# Shaping a minibinder against a CdiI immunity protein

The target is a CdiI immunity protein domain-containing protein.

Target sequence: MIKLMPDYQCFPLWEYDEFGLVANLNPEDLPISKVLIDKLILWSDMYDETLCLDDPINSAFKSIQDERKFKLLGSELFDLLREELTGQYDVIYQS

Starting minibinder, 82 residues: VSEKQLKRAFFSYFRERMRQKFPEEAQQQSPFIAVLTLKTFLAFKPYLSSKEEIRRAVDEFFDEYVNPEFFEEQYREFRAAQ

The two are predicted to dock like this:
């Protein structure tokens, strides 16, 4: 099973099995298109931009509109991942 | 191996170990964990040249220094610096 979940400064893909977390997955190691790989990396970069290293408690999107855009793109990436990985992996999304 | 590749490999593995050992802390304090990850990477960077060395360094760090009291102490130090 693969979870789509953003986190800071790492890949937004996480492999789980029946015992728990197995790995933080590099998108390039999955049987998915280059376009989808690039979109996943760009989406992760959007999340990283919210990190305030000097004051991490106040890390946030600059506006609610930016946050909504991020979540909408996440839903689109979830659909693309599920489509391209059909029959190979189960995909879940944690926004 | 470039510095960018070393950094990405370190951050990915550090986050992996954090979420395996302390899933609640990793989720609830993710921005603080990102700062801790960067601080730890900068301390180890002079000694790292491969992905194998990264995995060893992170595993040793988690075995020697990371326990429940460690996070409370790191969080207190962070708050005191604000």
């Amino acid at each position: 099973m693969i979870k789509l979940m953003p986190d800071y400064q790492c890949f937004p893909l996480w492999e789980y099995d029946e015992f728990g977390l197995v790995a933080n997955l590099n998108p390039e190691d999955l049987p998915i298109s280059k376009v989808l790989i690039d979109k996943l990396i760009l989406w992760s970069d959007m999340y990283d931009e919210t990190l305030c290293l000097d004051d991490p408690i106040n890390s946030a999107f600059k506006s609610i509109q930016d946050e909504r855009k991020f979540k909408l793109l996440g839903s689109e990436l979830f659909d693309l991942l599920r489509e391209e990985l059909t029959g190979q992996y189960d995909v879940i999304y944690q926004s | 191996v470039s510095e960018k590749q070393l950094k990405r490999a370190f951050f990915s593995y550090f986050r992996e170990r954090m979420r395996q050992k302390f899933p609640e802390e990793a989720q609830q304090q993710s921005p603080f964990i990102a700062v801790l990850t960067l601080k730890t990477f900068l301390a180890f960077k002079p000694y790292l040249s491969s992905k194998e060395e990264i995995r060893r360094a992170v595993d040793e760090f988690f075995d020697e220094y990371v326990n429940p009291e460690f996070f409370e102490e790191q969080y207190r130090e962070f708050r005191a610096a604000q």

All structures and binding effects described here are model predictions, not laboratory findings.

## Helix 4 and the middle of helix 1

Step 1. Lys51, in the binder's helix 4, has no lasting contact with the target. What does proline in its place do?

Result: Predicted affinity is about the same, and the starting design remains the parent sequence, the one on which the next change is made. Proline makes no lasting contact either, which probably explains the indifference.

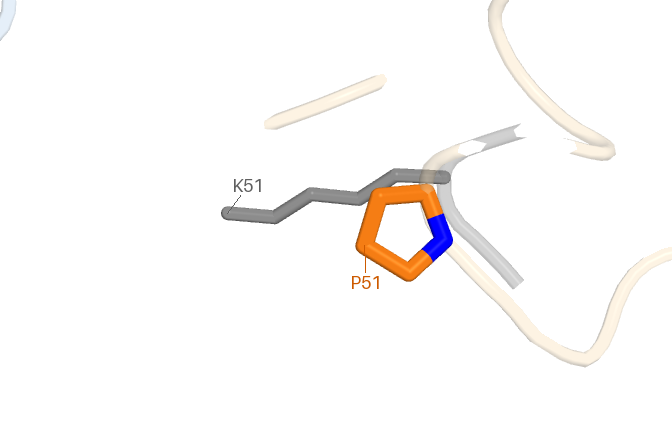
Proline (orange) in place of Lys51 (gray), with no target residue, blue in the other close-ups, near enough to draw. Here and below, any dashes link polar atoms that lie close in one sampled model; some don't hold up in repeat predictions, and the text doesn't count them.

Step 2. The binder's Gln20, in helix 1, rests against target Leu21 and hydrogen-bonds to its backbone. How does leucine fare in its place?

Result: The two are level by the score, so glutamine stays. Leucine keeps the contact with Leu21 but not the hydrogen bond, while binder Arg15 settles against target Asp7. Nonpolar contact may make up for the missing bond.

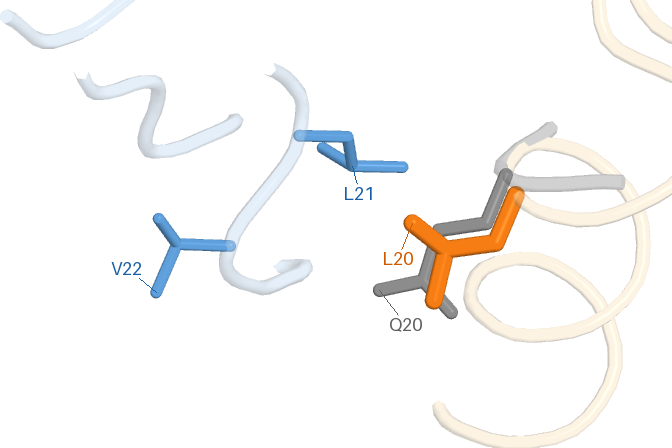
Leucine in place of Gln20, beside target Leu21 and Val22.

Step 3. Arg15, also in binder helix 1, forms a salt bridge with target Asp7 and touches target Cys10. What follows from aspartate in its place?

Result: Predicted affinity falls, and the change is dropped. Aspartate touches target Cys10 and Trp14 but puts a negative charge near Asp7, and that repulsion is the likely cause. Binder Arg8 gains a backbone hydrogen bond to target Gln9, while contacts with target Leu53 and Ser59 disappear.

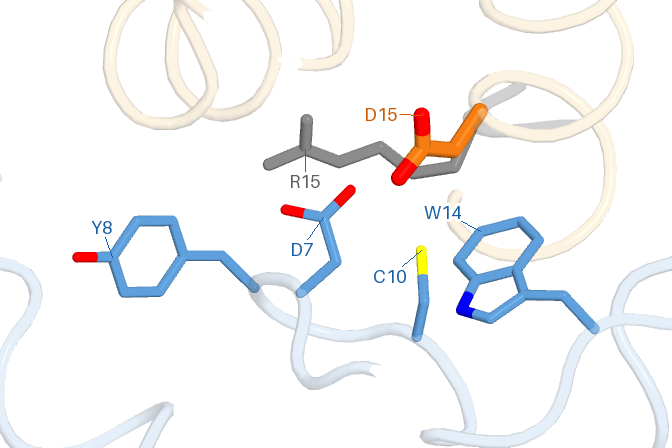
Aspartate in place of Arg15, among target Asp7, Tyr8, Cys10 and Trp14.

Step 4. The binder's neighbouring Glu16 lies against target Ala23 and hydrogen-bonds to the backbone of target Asn24. Does glutamine in its place matter?

Result: Predicted affinity increases, and Gln16 enters the parent sequence. It keeps those contacts and also bonds to the backbone of target Val22. Binder Arg15 adds contact with target Asp7 and a bond to the backbone of target Tyr8, while binder Val35 leaves target Leu53. An amide can donate a hydrogen bond where a carboxylate cannot, though simply shedding a negative charge against this acidic target may be what helps.

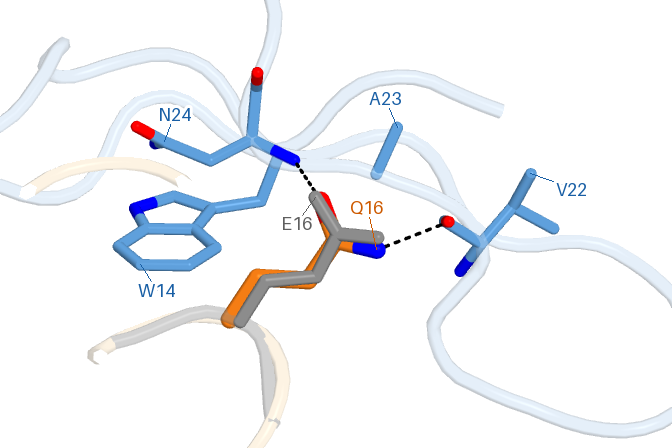
Glutamine in place of Glu16, with target Trp14, Val22, Ala23 and Asn24.

## Around the target loop from Pro6 to Phe11

Step 5. In binder helix 3, Ser30 hydrogen-bonds to target Asp7 and touches target Tyr8. What happens with lysine in its place?

Result: This is a predicted gain, and it is carried forward. Lysine lies along Asp7 and Tyr8 and hydrogen-bonds to the target's Tyr47 and Pro6 backbone, although binder Arg15 sits less snugly on Asp7. A long side chain with a positive tip plausibly reaches partners that serine cannot.

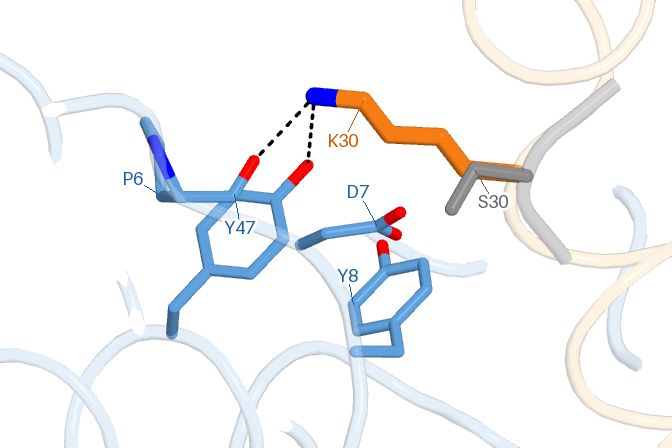
Lysine in place of Ser30, with target Pro6, Asp7, Tyr8 and Tyr47.

Step 6. Arg8, early in binder helix 1, leans on target Phe11 and hydrogen-bonds to the backbone of target Cys10. How does histidine in its place compare?

Result: Predicted affinity holds steady, and the parent sequence is unchanged. Histidine touches Cys10 and Phe11 without the hydrogen bond, which suggests that arginine's bond is dispensable.

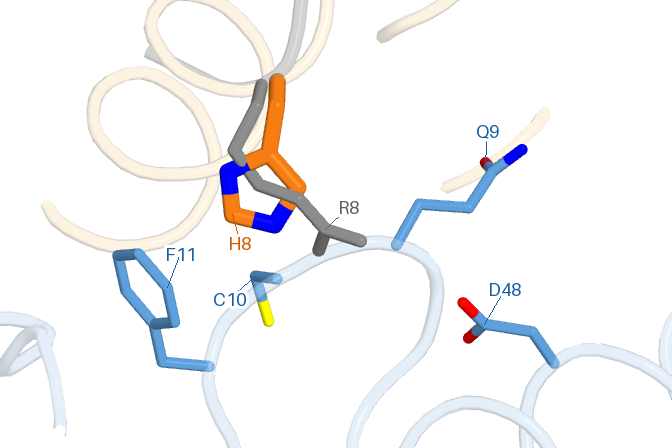
Histidine in place of Arg8, near target Gln9, Cys10, Phe11 and Asp48.

Step 7. The binder's Lys30 spans target Asp7 and Tyr8 and bonds to the target's Tyr47 and Pro6 backbone. What about arginine in its place?

Result: The score scarcely separates them, so lysine is retained. Arginine reproduces the same contacts, and either long, positive side chain seems to serve.

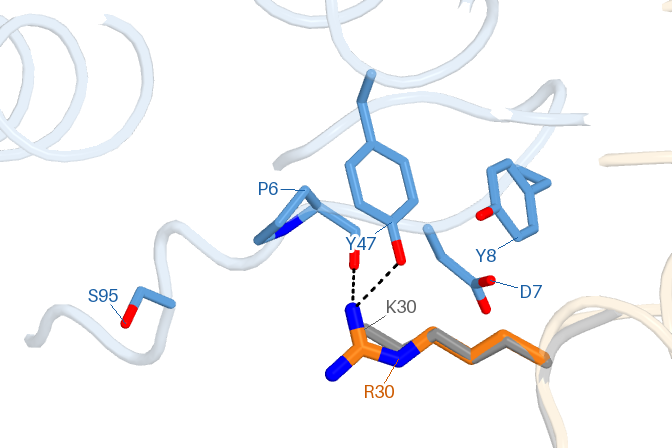
Arginine in place of Lys30, with target Pro6, Asp7, Tyr8 and Tyr47.

Step 8. Binder Arg15 engages target Asp7, Tyr8 and Cys10, and binder Gln16 meets the target strand from Val22 to Asn24. What comes of proline in place of Arg15 together with arginine in place of Gln16?

Result: Predicted affinity falls steeply, and neither change is kept. The binder can no longer be placed reliably on the target, so there are no new contacts to read. Proline lacks the backbone hydrogen that a helix needs, and arginine may crowd the strand, but the two effects cannot be separated.

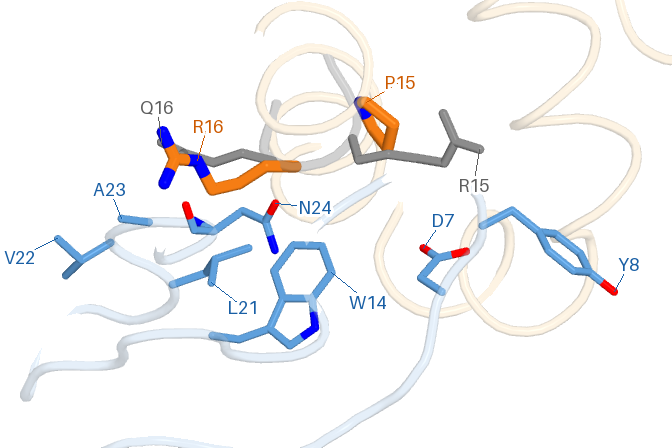
Proline in place of Arg15 and arginine in place of Gln16, overlaid on the parent sequence's pose near target Asp7, Tyr8, Trp14 and Leu21 to Asn24.

Step 9. The binder's Arg8 still touches target Phe11 and bonds to the backbone of target Cys10. What does lysine in its place bring?

Result: The variant is superior by the score and becomes the parent sequence. Lysine rests against Cys10 and Phe11 without the hydrogen bond. Histidine does the same to no benefit, so the contacts do not explain this predicted gain.

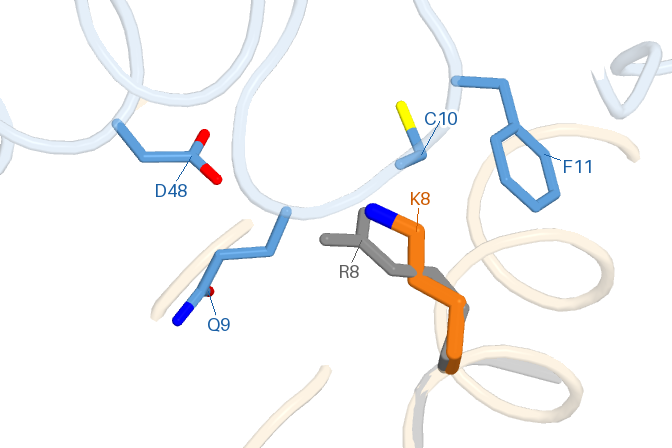
Lysine in place of Arg8, near target Gln9, Cys10, Phe11 and Asp48.

## Helix 3 against target Tyr8

Step 10. Ala34, in binder helix 3, sits against target Tyr8 and Leu51. How is isoleucine received in its place?

Result: Predicted affinity decreases, so alanine stays. Isoleucine keeps those neighbours and reaches target Gln9, but binder Pro31 loses Tyr8 and meets target Ile57 instead. The branched side chain may nudge the helix out of a close fit.

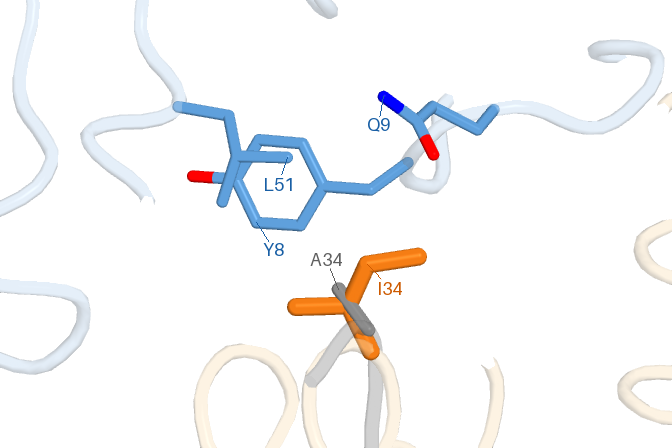
Isoleucine in place of Ala34, with target Tyr8, Gln9 and Leu51.

Step 11. A turn away, the binder's Pro31 touches target Tyr8 and Pro56. What is the effect of tyrosine in its place?

Result: Tyrosine is inferior by the score and is set aside. It keeps those contacts and adds target Ser59, while binder Arg15 comes to rest on Tyr8. The contacts alone do not account for the predicted loss, though a compact ring may simply fit better here.

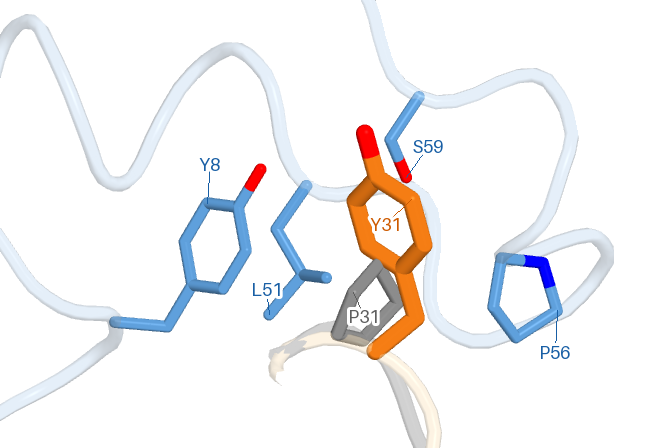
Tyrosine in place of Pro31, with target Tyr8, Leu51, Pro56 and Ser59.

## The face of helix 1 and the edge of helix 5

Step 12. Arg19, in binder helix 1, lies against target Met5 and Trp14 and forms a salt bridge with target Asp7. What happens with glutamate in its place?

Result: The predicted loss is large, and arginine is kept. Glutamate touches target Trp14 and Leu21 but gives up Met5 and the salt bridge. Binder Lys30 loses its hydrogen bond to target Tyr47, while binder Gln27 gains one to target Gln94. Reversing the charge near Asp7 is probably the main cost.

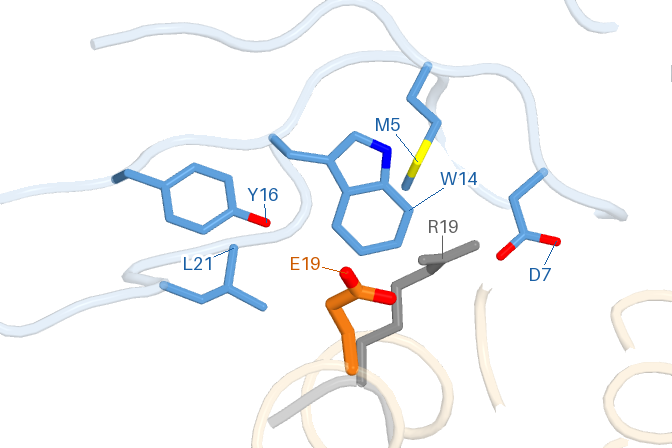
Glutamate in place of Arg19, among target Met5, Asp7, Trp14 and Leu21.

Step 13. And how does histidine fare in place of Arg19, the binder's partner for target Met5, Asp7 and Trp14?

Result: Predicted affinity falls, though less than with glutamate, and the parent sequence stands. Histidine touches Trp14 and hydrogen-bonds to Asp7 but misses Met5. The bond to target Tyr47 again gives way to one with target Gln94, and binder Pro31 touches target Ser59. The order of positive, then mostly neutral, then negative suggests that charge matters here, perhaps along with reach.

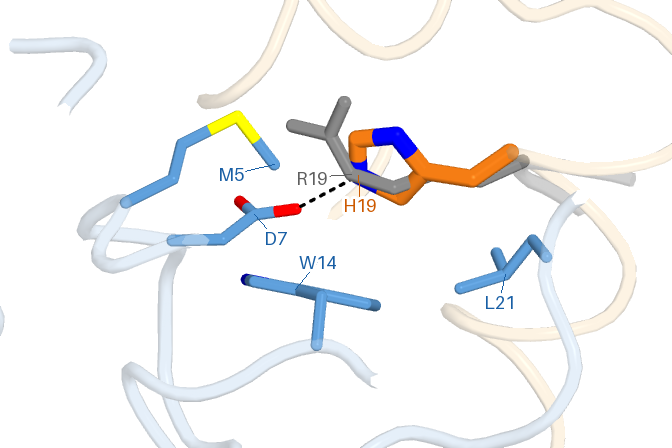
Histidine in place of Arg19, among target Met5, Asp7, Trp14 and Leu21.

Step 14. The binder's Gln16 touches target Ala23 and bonds to the target backbone at Val22 and Asn24. What does threonine do in its place?

Result: Predicted affinity is essentially unchanged, and glutamine remains. Threonine touches target Leu21 and Ala23 and keeps only the Asn24 bond. Binder Ser12 settles against Asn24, while binder Arg15 leaves target Cys10. This hints that neutrality, more than the Val22 bond, lies behind the predicted gain in step 4.

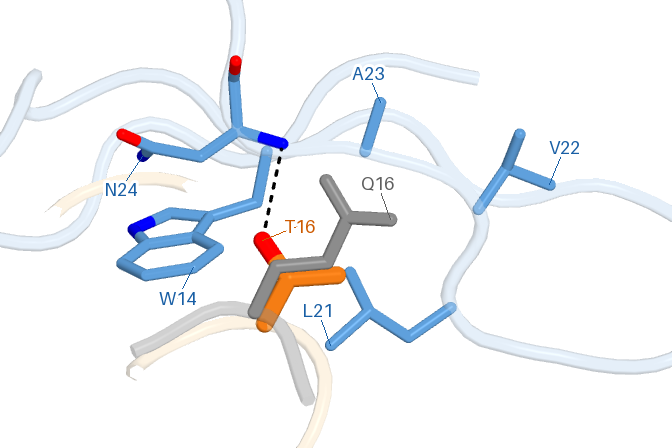
Threonine in place of Gln16, with target Trp14 and Leu21 to Asn24.

Step 15. The binder's own Phe11, in helix 1, rests on target Gln9. Does serine in its place make a difference?

Result: There is no clear predicted gain or loss, so phenylalanine stays. Serine still touches Gln9 and hydrogen-bonds to its backbone, while binder Lys8 and Arg15 gain contact with target Gln9 and Tyr8, respectively. These additions may offset the missing ring.

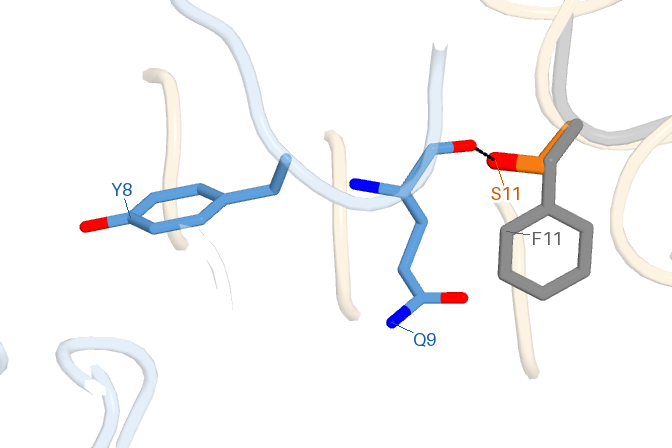
Serine in place of binder Phe11, beside target Tyr8 and Gln9.

Step 16. Binder Arg15 pairs with target Asp7, bonds to the backbone of target Tyr8 and touches target Cys10. Arg79, in binder helix 5, only grazes target Ile57. What follows from valine in place of Arg15 together with leucine in place of Arg79?

Result: Predicted affinity rises, and both changes join the parent sequence. Valine keeps only the Cys10 contact, and leucine still just brushes Ile57. Binder Lys8 gains contact with target Gln9 and a bond to the Cys10 backbone, while binder Lys30 loses its bond to target Tyr47. Neither change can be credited alone, and the contacts offer no clear explanation, but the salt bridge from position 15 appears to be optional.

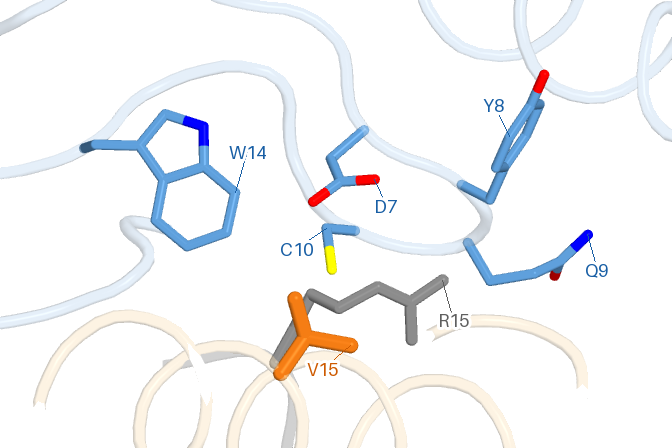
Valine in place of Arg15, with target Asp7, Tyr8, Gln9, Cys10 and Trp14.

## Where helices 1 and 3 meet target Asp7 and Tyr8

Step 17. Binder Val15 touches target Cys10, and binder Pro31 touches target Tyr8 and Pro56. How does the design respond to histidine in place of Val15 with methionine in place of Pro31?

Result: The pair is inferior by the score and is discarded. Histidine keeps Cys10 and bonds to the Tyr8 backbone, and methionine adds target Ile57 and Ser59 to proline's contacts. Binder Lys30 regains target Tyr47, but binder Lys8 loses its bond to Cys10. Bulk at position 31 may be unwelcome, as with tyrosine, though either change could be responsible.

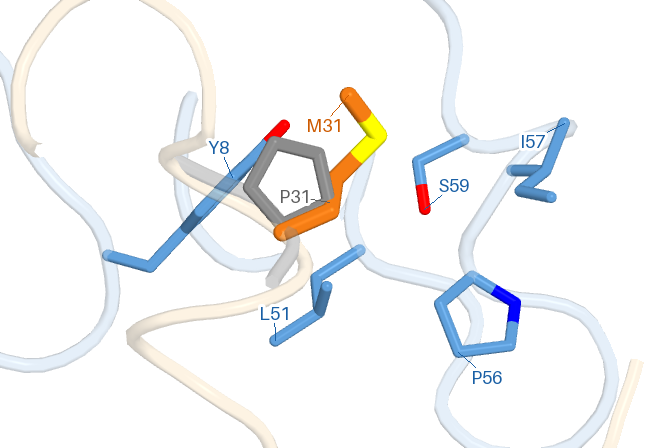
Methionine in place of Pro31, with target Tyr8, Leu51, Pro56, Ile57 and Ser59.

Step 18. The binder's Lys30 runs along target Asp7 and Tyr8 and bonds to the backbone of target Pro6. What does valine in its place do?

Result: Predicted affinity decreases sharply, and lysine is kept. Valine holds no stable contact with the target. It has neither lysine's reach and charge nor serine's hydroxyl, which probably leaves this polar site without a partner.

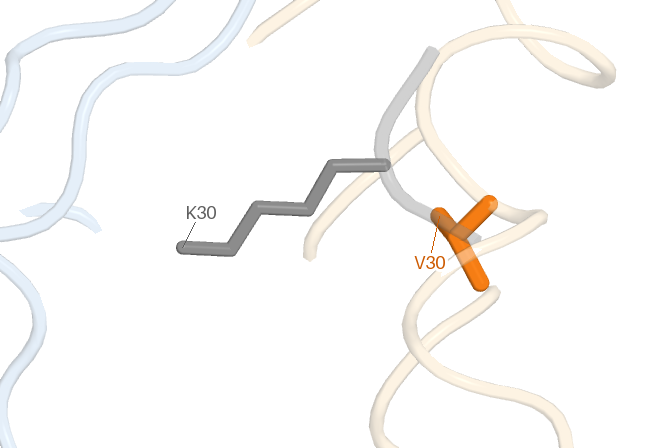
Valine in place of Lys30, with the previous binder overlaid on the new pose and no target residue near enough to draw.

## The interface as a whole

The best design is the parent sequence from step 16, carrying Lys8, Val15, Gln16, Lys30 and Leu79. It is far superior to the start by the score, and its interface is predicted with confidence.

Final sequence: VSEKQLKKAFFSYFVQRMRQKFPEEAQQQKPFIAVLTLKTFLAFKPYLSSKEEIRRAVDEFFDEYVNPEFFEEQYREFLAAQ

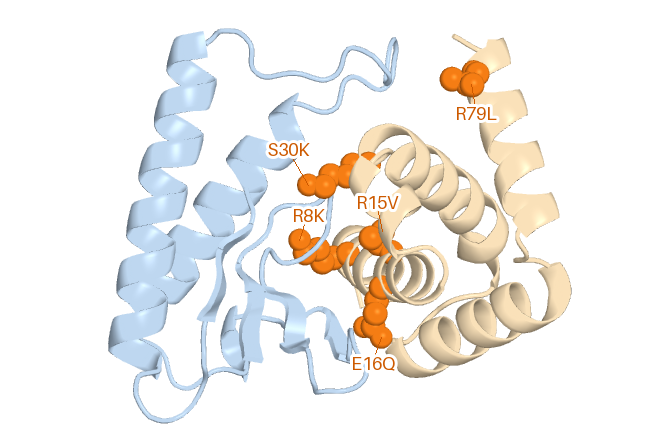
The whole final complex, with the target pale blue, the binder pale orange and the side chains that differ from the start as orange spheres.

The predictions favor long, positive side chains at binder positions 19 and 30, both next to target Asp7. Arginine is the best of those tried at 19, where it also lies against target Met5, Trp14 and Leu21, and lysine or arginine serves at 30. Position 16 does best with a neutral hydrogen-bonding residue, glutamine or threonine, facing the target backbone at Asn24. Lysine is preferred at 8, beside target Gln9 to Phe11. Valine suits position 15, at least alongside Leu79, while positions 11, 20 and 51 tolerate the changes tried.

In binder helix 3, the predictions favor compact Pro31 and Ala34 against target Tyr8. Binder Val35, Leu38 and Phe78 add nonpolar contact with the target's Leu53, Pro56 and Ile57, though no step tests them. The predictions argue against negative charge at binder positions 15, 16 or 19, a short nonpolar residue at 30, added bulk at 31 or 34, and probably proline in the middle of helix 1.